Student: The target is an integrase DNA-binding domain-containing protein from Enterobacterales: METFKFTKAKLESLPPAERGQVEYGDTVVNGLRIRIGTSGVKSFCISRKRNGKFIRAILGRFPDLSIDNARAKALEVLG

The starting nanobody, numbered sequentially along its chain, is: DVQLQASGGGSVQAGGSLRLSCVASQNISKFLMLGWYRQVPGSQRERVALIFLDDIEYAGSVEGRFTISRDNAKNSIYLQMNNLKPEDSAVYYCRARTYRIYWGQGTQVTVSS

Predicted structure:
Amino acid sequence: METFKFTKAKLESLPPAERGQVEYGDTVVNGLRIRIGTSGVKSFCISRKRNGKFIRAILGRFPDLSIDNARAKALEVLG
Amino acid sequence: DVQLQASGGGSVQAGGSLRLSCVASQNISKFLMLGWYRQVPGSQRERVALIFLDDIEYAGSVEGRFTISRDNAKNSIYLQMNNLKPEDSAVYYCRARTYRIYWGQGTQVTVSS
Repeated sequence: METFKFTKAKLESLPPAERGQVEYGDTVVNGLRIRIGTSGVKSFCISRKRNGKFIRAILGRFPDLSIDNARAKALEVLG
Repeated sequence: DVQLQASGGGSVQAGGSLRLSCVASQNISKFLMLGWYRQVPGSQRERVALIFLDDIEYAGSVEGRFTISRDNAKNSIYLQMNNLKPEDSAVYYCRARTYRIYWGQGTQVTVSS
């Protein structure tokens, strides 16, 4: 999985997936990701393994949910 | 359909410098991401440097010692490696990405103490 520091310009530049979905990880908040489907819709999500189980949650869509707010939500959930 | 050719590896003593080059078969200004990765046998490739748009990110272990740059006129990406340490020994790969990922063939860097 590709990771980089999320910025508005970088997230706006990401193309739609050719097939399925593509995910990128934030380097500021470990576990925060952005998921992009073939439509180009960009959704913030989290993915964490806890007690042997994978926890995934959708946080909201970029750009309606800002990067700062997505990071804050991710930190609250990831604890 | 994109070819990346890496060069500039070699053997050097600790504290020395090397400059890696990577020449692309197409105009590098069209890629979103340009980077250098390295791999030690038995480990996964790790990214050491990334250019994404105008932003540059380094791995913590190389920050302040390595400098990534590009020259669009020469379709080339560079990695200046200063103050090399034995733990920097690896095969170094250049990488370019938009939709797809393209890798160079790698160049060996060996740092002796």

Tutor: Every structure and outcome here is computed, so each verdict rests on a prediction and not on an assay.

Student: The first trial is F52M, in the binder's CDR2, where F52 packs against target F4, K10 and L14. How would it change engagement with the target?

Tutor: It strengthens predicted engagement and becomes the running best. M52 keeps target F4 and K10 but loses L14, and binder R100 loses its salt bridge to target E18. Flexible methionine may fit more comfortably than a rigid ring, though the contacts alone don't explain the gain.

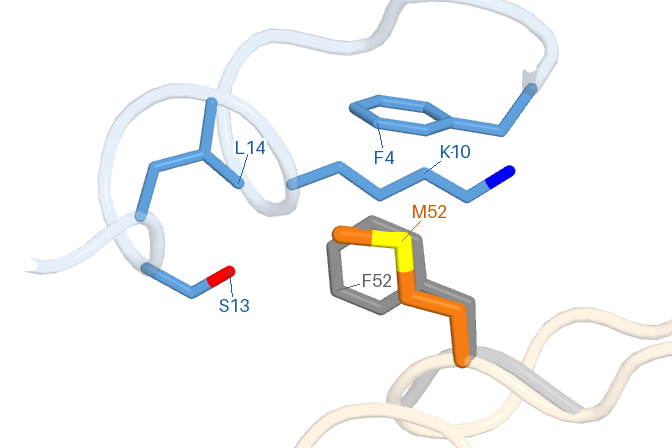
F52M beside target F4, K10 and L14, with the old side chain gray, the new one orange and target residues blue. Here and below, any dashes link polar atoms that lie close in one sampled model; the discussion ignores those that don't recur across predictions.

Student: In CDR3, binder R97 forms a salt bridge with target E2. Assume R97S is introduced. Is binding predicted to drop?

Tutor: Yes, it's predicted to drop sharply, and no reliable pose emerges. Serine has neither arginine's reach nor its charge, which probably leaves target E2 short of an important partner.

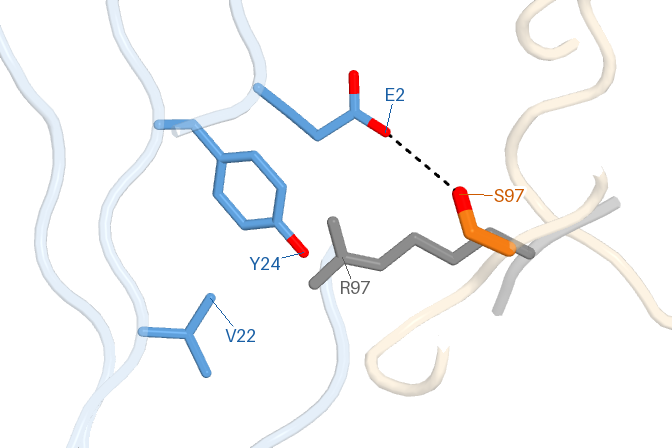
R97S with target E2, V22 and Y24.

Student: Next come D55G, R95Y and Y99D. Binder D55 forms a salt bridge with target K10, binder R95 forms one with target E2, and binder Y99 rests against target P15 and E18. Say whether these mutations raise predicted binding.

Tutor: They don't; they lower it greatly, leaving the placement uncertain. They remove both charge pairings and may put an acid near target E18. Any of these changes could hurt, and the trial can't separate them.

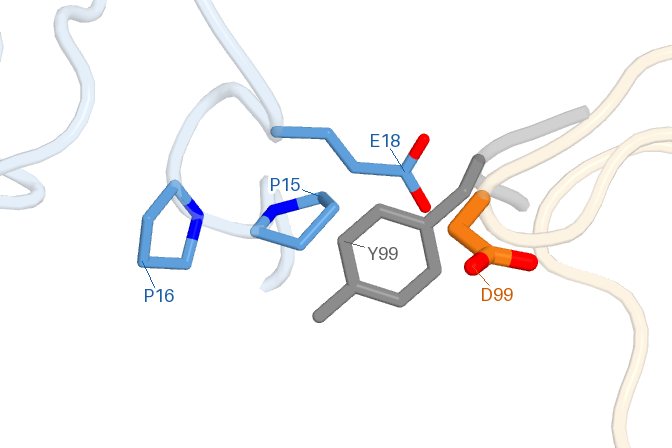
Y99D laid onto the earlier design's pose, near target P15, P16 and E18.

Student: Now M52E, D55I and E57H. Binder M52 touches target F4 and K10, while binder D55 and E57 form salt bridges with that lysine. E57 also contacts target F4 and K5, hydrogen bonding to the latter's backbone. In what direction, if any, would binding move?

Tutor: Steeply downward in the prediction, with no dependable pose. A new acid at 52 apparently can't replace those removed, and it may suit the nonpolar ring of target F4 poorly. The blame can't be pinned on one mutation.

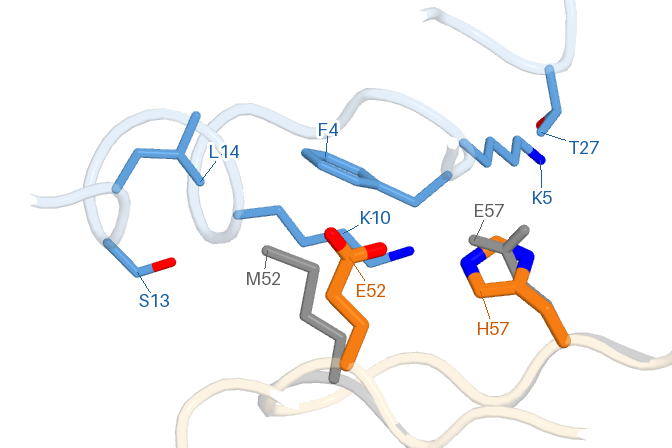
M52E and E57H laid onto the earlier design's pose, near target F4, K5 and K10.

Student: Binder Y99 lies against target P15 and E18. Does Y99R leave binding unchanged?

Tutor: No, predicted binding goes up, and Y99R joins F52M in the running best. R99 keeps those contacts and hydrogen bonds to the backbone of target P16. Binder R97 gains a hydrogen bond to target Y24, while binder Y37 loses one to target E2. Arginine probably suits this loop because its long stem can pack while its tip donates hydrogen bonds.

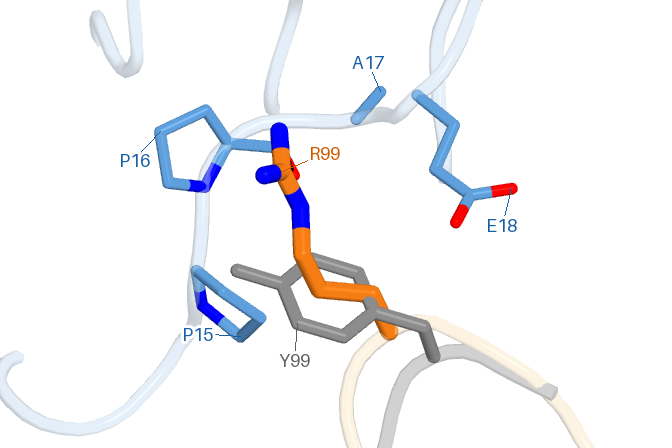
Y99R beside target P15, P16 and E18.

Student: Binder L32, in CDR1, touches target S13 and L14, and binder L53 touches target A9, K10 and S13. How would L32P with L53E change engagement?

Tutor: The pair weakens predicted engagement. P32 meets target S13 and P15, and E53 keeps target A9 and S13 but not K10. Binder Y37 regains its bond to target E2, while binder R99 loses its bond to target P16. The loops may sit slightly differently, with the new acid finding no charged partner.

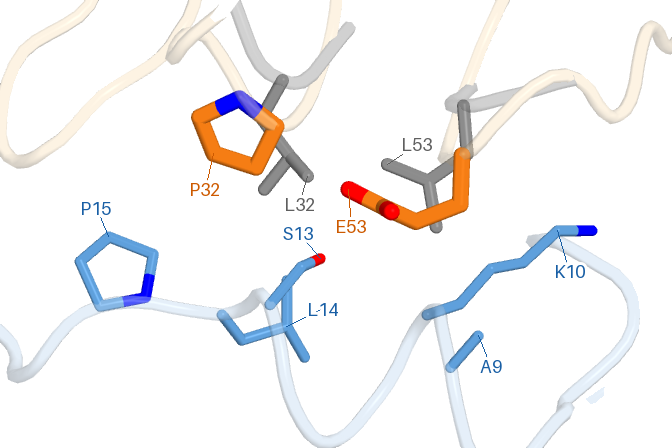
L53E and L32P beside target A9, K10, S13 and P15.

Student: Assume L32N, L53I and R97K are introduced. The binder's leucines lie against the target between A9 and L14, and its R97 bonds to target E2 and Y24. Is binding predicted to drop?

Tutor: Yes, it's predicted to drop a long way, and the pose becomes unreliable. Lysine keeps the charge but lacks arginine's broad hydrogen-bonding tip, which may matter. The leucine replacements could equally be responsible.

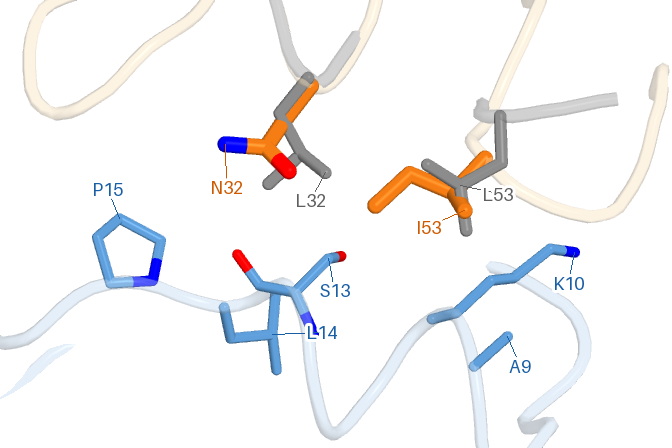
L53I and L32N laid onto the earlier design's pose, near target A9, K10, S13 and L14.

Student: Binder R97 pairs with target E2 and both packs against and hydrogen bonds to target Y24. Say whether R97W alone raises predicted binding.

Tutor: It doesn't; it lowers it. W97 still lies against target Y24 but loses the salt bridge and hydrogen bond, and neighboring binder residues rearrange around target E2. Since tryptophan keeps a pose and serine doesn't, bulk seems to do part of the job here, with arginine's polar tip doing the rest.

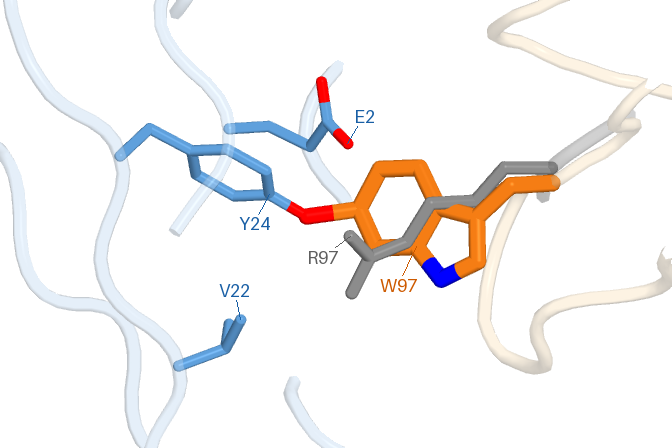
R97W with target E2, V22 and Y24.

Student: Binder D55 packs against target K10 and forms a salt bridge with it. In what direction, if any, would D55N move binding?

Tutor: Far downward, by prediction, with no trustworthy pose. Asparagine is almost the same size as aspartate but neutral, so this is good evidence that the negative charge itself matters.

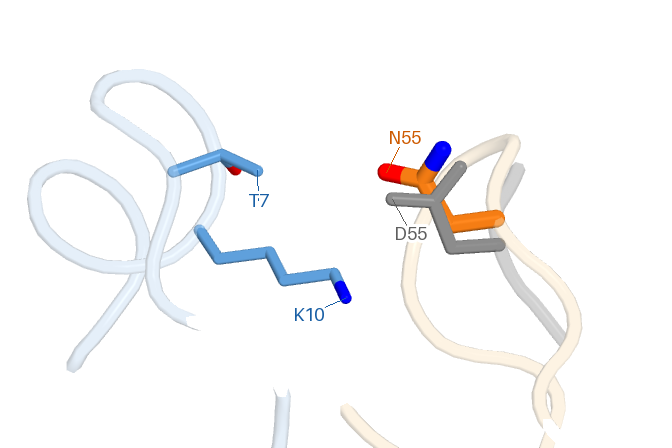
D55N with target T7 and K10.

Student: Take L32P, M52F and L53A. Binder L32 touches target S13 and L14, binder M52 touches target F4 and K10, and binder L53 touches target A9, K10 and S13. Does the set leave binding unchanged?

Tutor: No, predicted binding goes down. P32 meets target S13 and P15, and F52 reaches target L14 again, but A53 only grazes the helix. Binder M33 loses target E2 and F4, and binder R97 loses its salt bridge. New hydrogen bonds from binder Y37 and R99 apparently don't compensate.

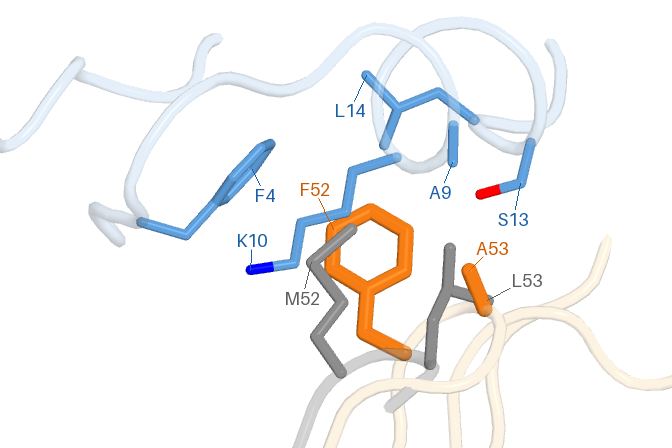
M52F and L53A beside target F4, A9, K10, S13 and L14.

Student: Binder R99 contacts target P15, P16 and E18, and binder R100 leans on E18. How would R99Y with R100Y change engagement?

Tutor: Predicted engagement stays about the same, so the running best stands. Y99 packs against target A17 and E18, and Y100 hydrogen bonds to E18. Binder T98 settles against target P15, while binder R97 loses target Y24. Gains and losses may cancel, and this loop doesn't seem to demand positive charge.

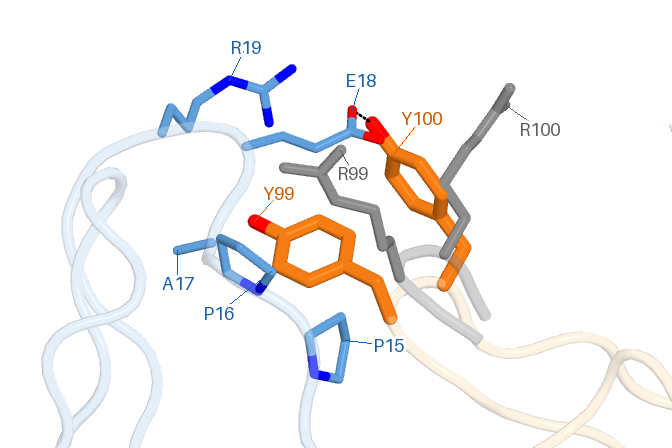
R99Y and R100Y beside target P15, P16, A17 and E18.

Student: Binder T98 only brushes target P15. Assume T98E is introduced. Is binding predicted to drop?

Tutor: No, it's predicted to stay about level, and the mutation isn't kept. E98 is just as peripheral, so its charge probably has little to interact with.

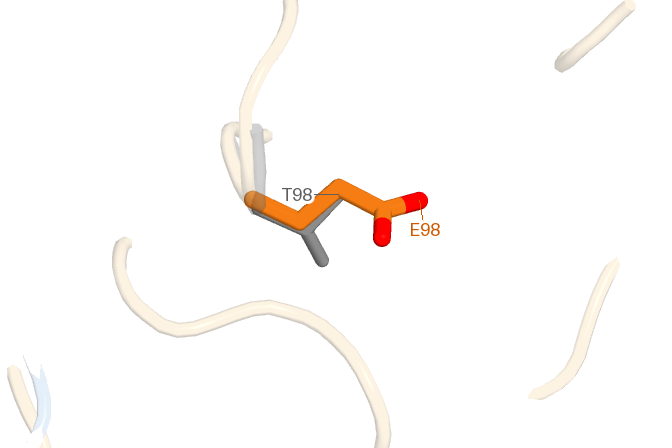
T98E, with no target residue close enough to be drawn.

Student: Binder L50, in CDR2, makes glancing contact with target T3 and F4. Say whether L50I raises predicted binding.

Tutor: It doesn't; it lowers it. I50 grazes only target T3, and binder R97 loses its hydrogen bond to target Y24. Isoleucine branches closer to the backbone, which may nudge neighboring residues despite the slight direct contact.

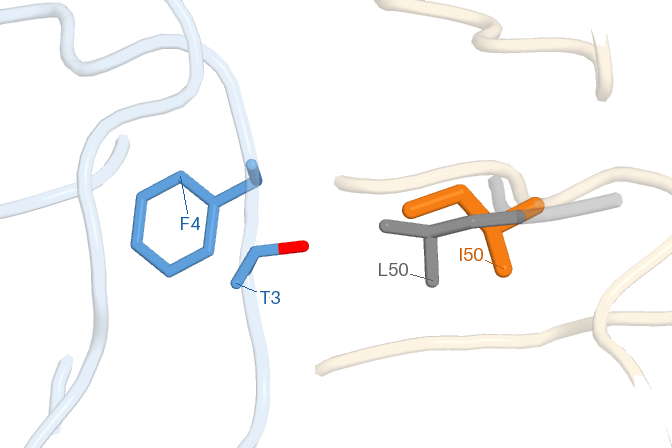
L50I near target T3 and F4.

Student: Now E57R with R99A. Binder E57 contacts target F4, bonds to the K5 backbone and pairs with K10, while binder R99 lies along target P15, P16 and E18. In what direction, if any, would binding move?

Tutor: Sharply downward in the prediction, with no convincing pose. Arginine at 57 would likely repel target K10, and alanine at 99 gives up most of the side chain. Either could be enough.

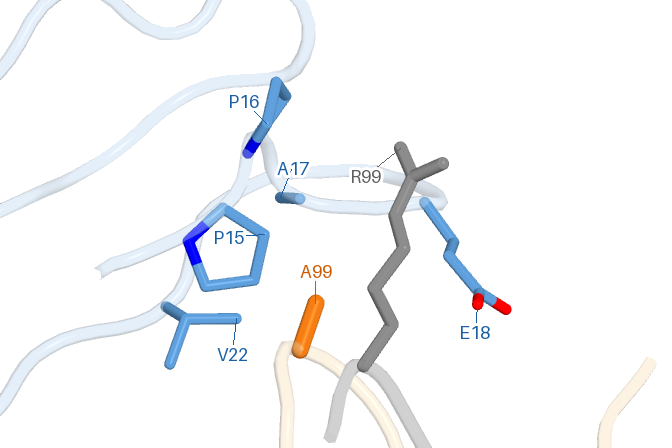
R99A with target P15, P16 and E18.

Student: This trial combines L32P, L53E and T98G. Binder L32 touches target S13 and L14, binder L53 touches target A9, K10 and S13, and binder T98 skims target P15. Does it leave binding unchanged?

Tutor: No, predicted binding goes up, and all three enter the running best. P32 touches target S13, and E53 retains target A9, K10 and S13. Binder Y37 bonds to target E2 again, and binder M52 reaches target L14. The same pair fares worse without T98G, so glycine makes the difference in this setting. It still hardly touches the target, and may act by loosening CDR3.

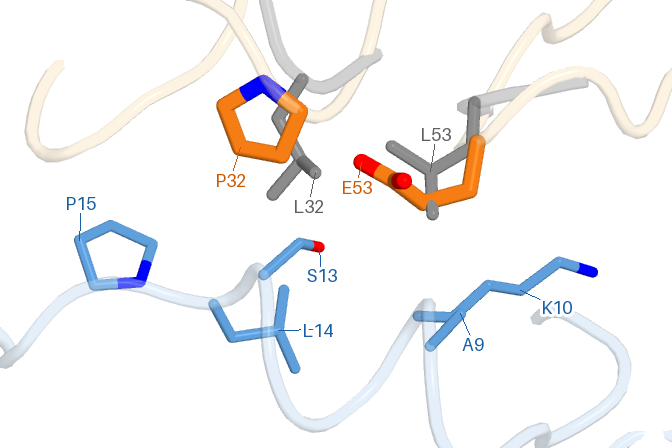
L53E and L32P beside target A9, K10 and S13.

Student: In this running best, binder R99 packs against target P15. How would R99T change engagement?

Tutor: It greatly weakens predicted engagement, and the placement becomes uncertain. Tyrosine and arginine both work here, so short, branched threonine probably lacks the reach to cover the target's loop.

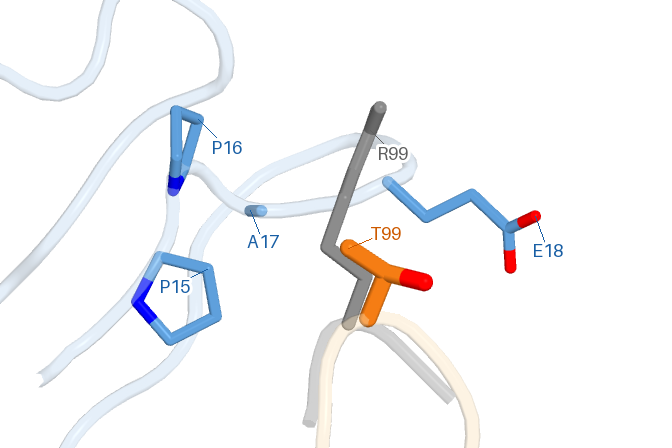
R99T laid onto the earlier design's pose, near target P15, P16 and E18.

Student: Assume L50Y and G98N are introduced. Binder L50 lightly touches target E2 and F4, and binder G98 lightly touches target P15. Is binding predicted to drop?

Tutor: Yes, it's predicted to drop heavily. Y50 packs against target F4 and N98 stays marginal, but binder M33 loses target F4 and Y24, and binder Y37 loses its bond to target E2. The ring may crowd its neighbors, though losing glycine could also contribute.

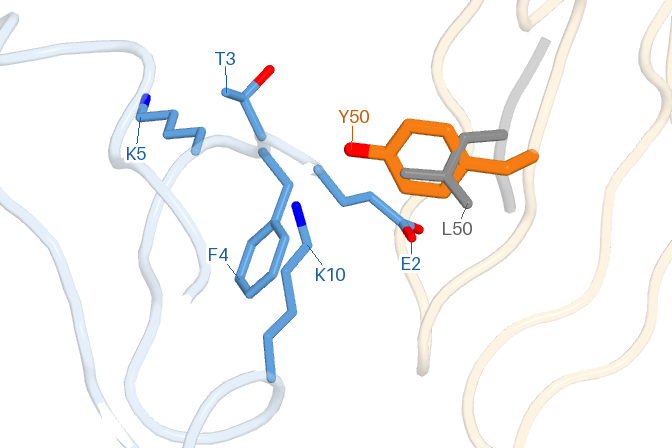
L50Y near target E2, T3 and F4.

Student: Binder S29, in CDR1, and I56, in CDR2, have no consistent contact with the target. Say whether S29T with I56A raises predicted binding.

Tutor: It does, and both are carried forward. Neither new residue makes a steady contact. Binder R97 adds packing against target E2, while binder M52 loses target L14 and binder E53 loses target S13. The contacts don't explain the gain, which may be an indirect effect of either mutation.

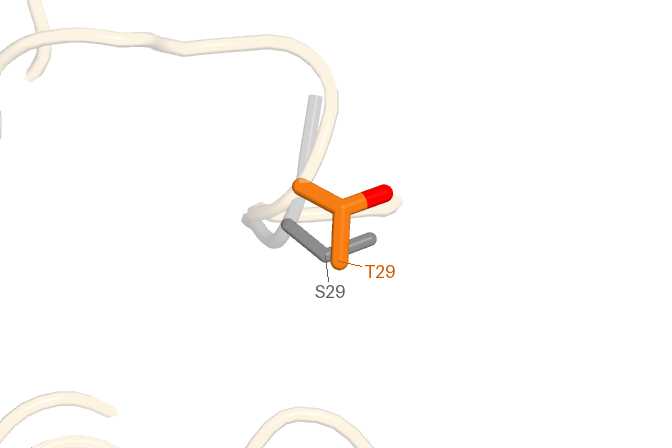
S29T, with no target residue close enough to be drawn.

Student: Which design is best overall?

Tutor: The one carrying S29T, L32P, F52M, L53E, I56A, T98G and Y99R. It has a confidently modelled interface and far better predicted binding than the start: DVQLQASGGGSVQAGGSLRLSCVASQNITKFPMLGWYRQVPGSQRERVALIMEDDAEYAGSVEGRFTISRDNAKNSIYLQMNNLKPEDSAVYYCRARGRRIYWGQGTQVTVSS

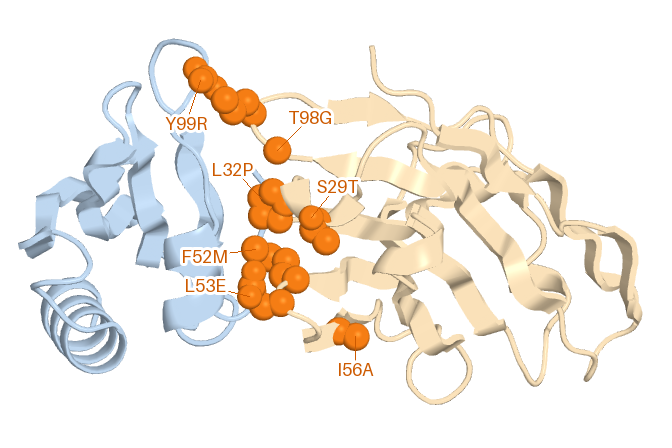
The whole final complex, with the target pale blue, the binder pale orange and side chains that differ from the start as orange spheres.

Student: What does this target want from a binder?

Tutor: The predictions favor complementary charges at two sites. Target K10 pairs with binder D55 and E57, and target E2 pairs with binder R95 and R97, helped by a hydrogen bond from framework Y37. Single mutations support D55 and R97, while R95 and E57 are only changed alongside other residues.

Around those anchors, the favored binder has flexible nonpolar side chains, M33 and M52, against target F4, and a long one at 99 against target P15. Leucine is preferred at binder position 50, and P32 with E53 is favored along the target's helix when glycine occupies 98.

The predictions argue against neutralizing binder D55, replacing R97 with serine or tryptophan, putting a short residue at 99, and adding early branching or, less certainly, bulk at 50.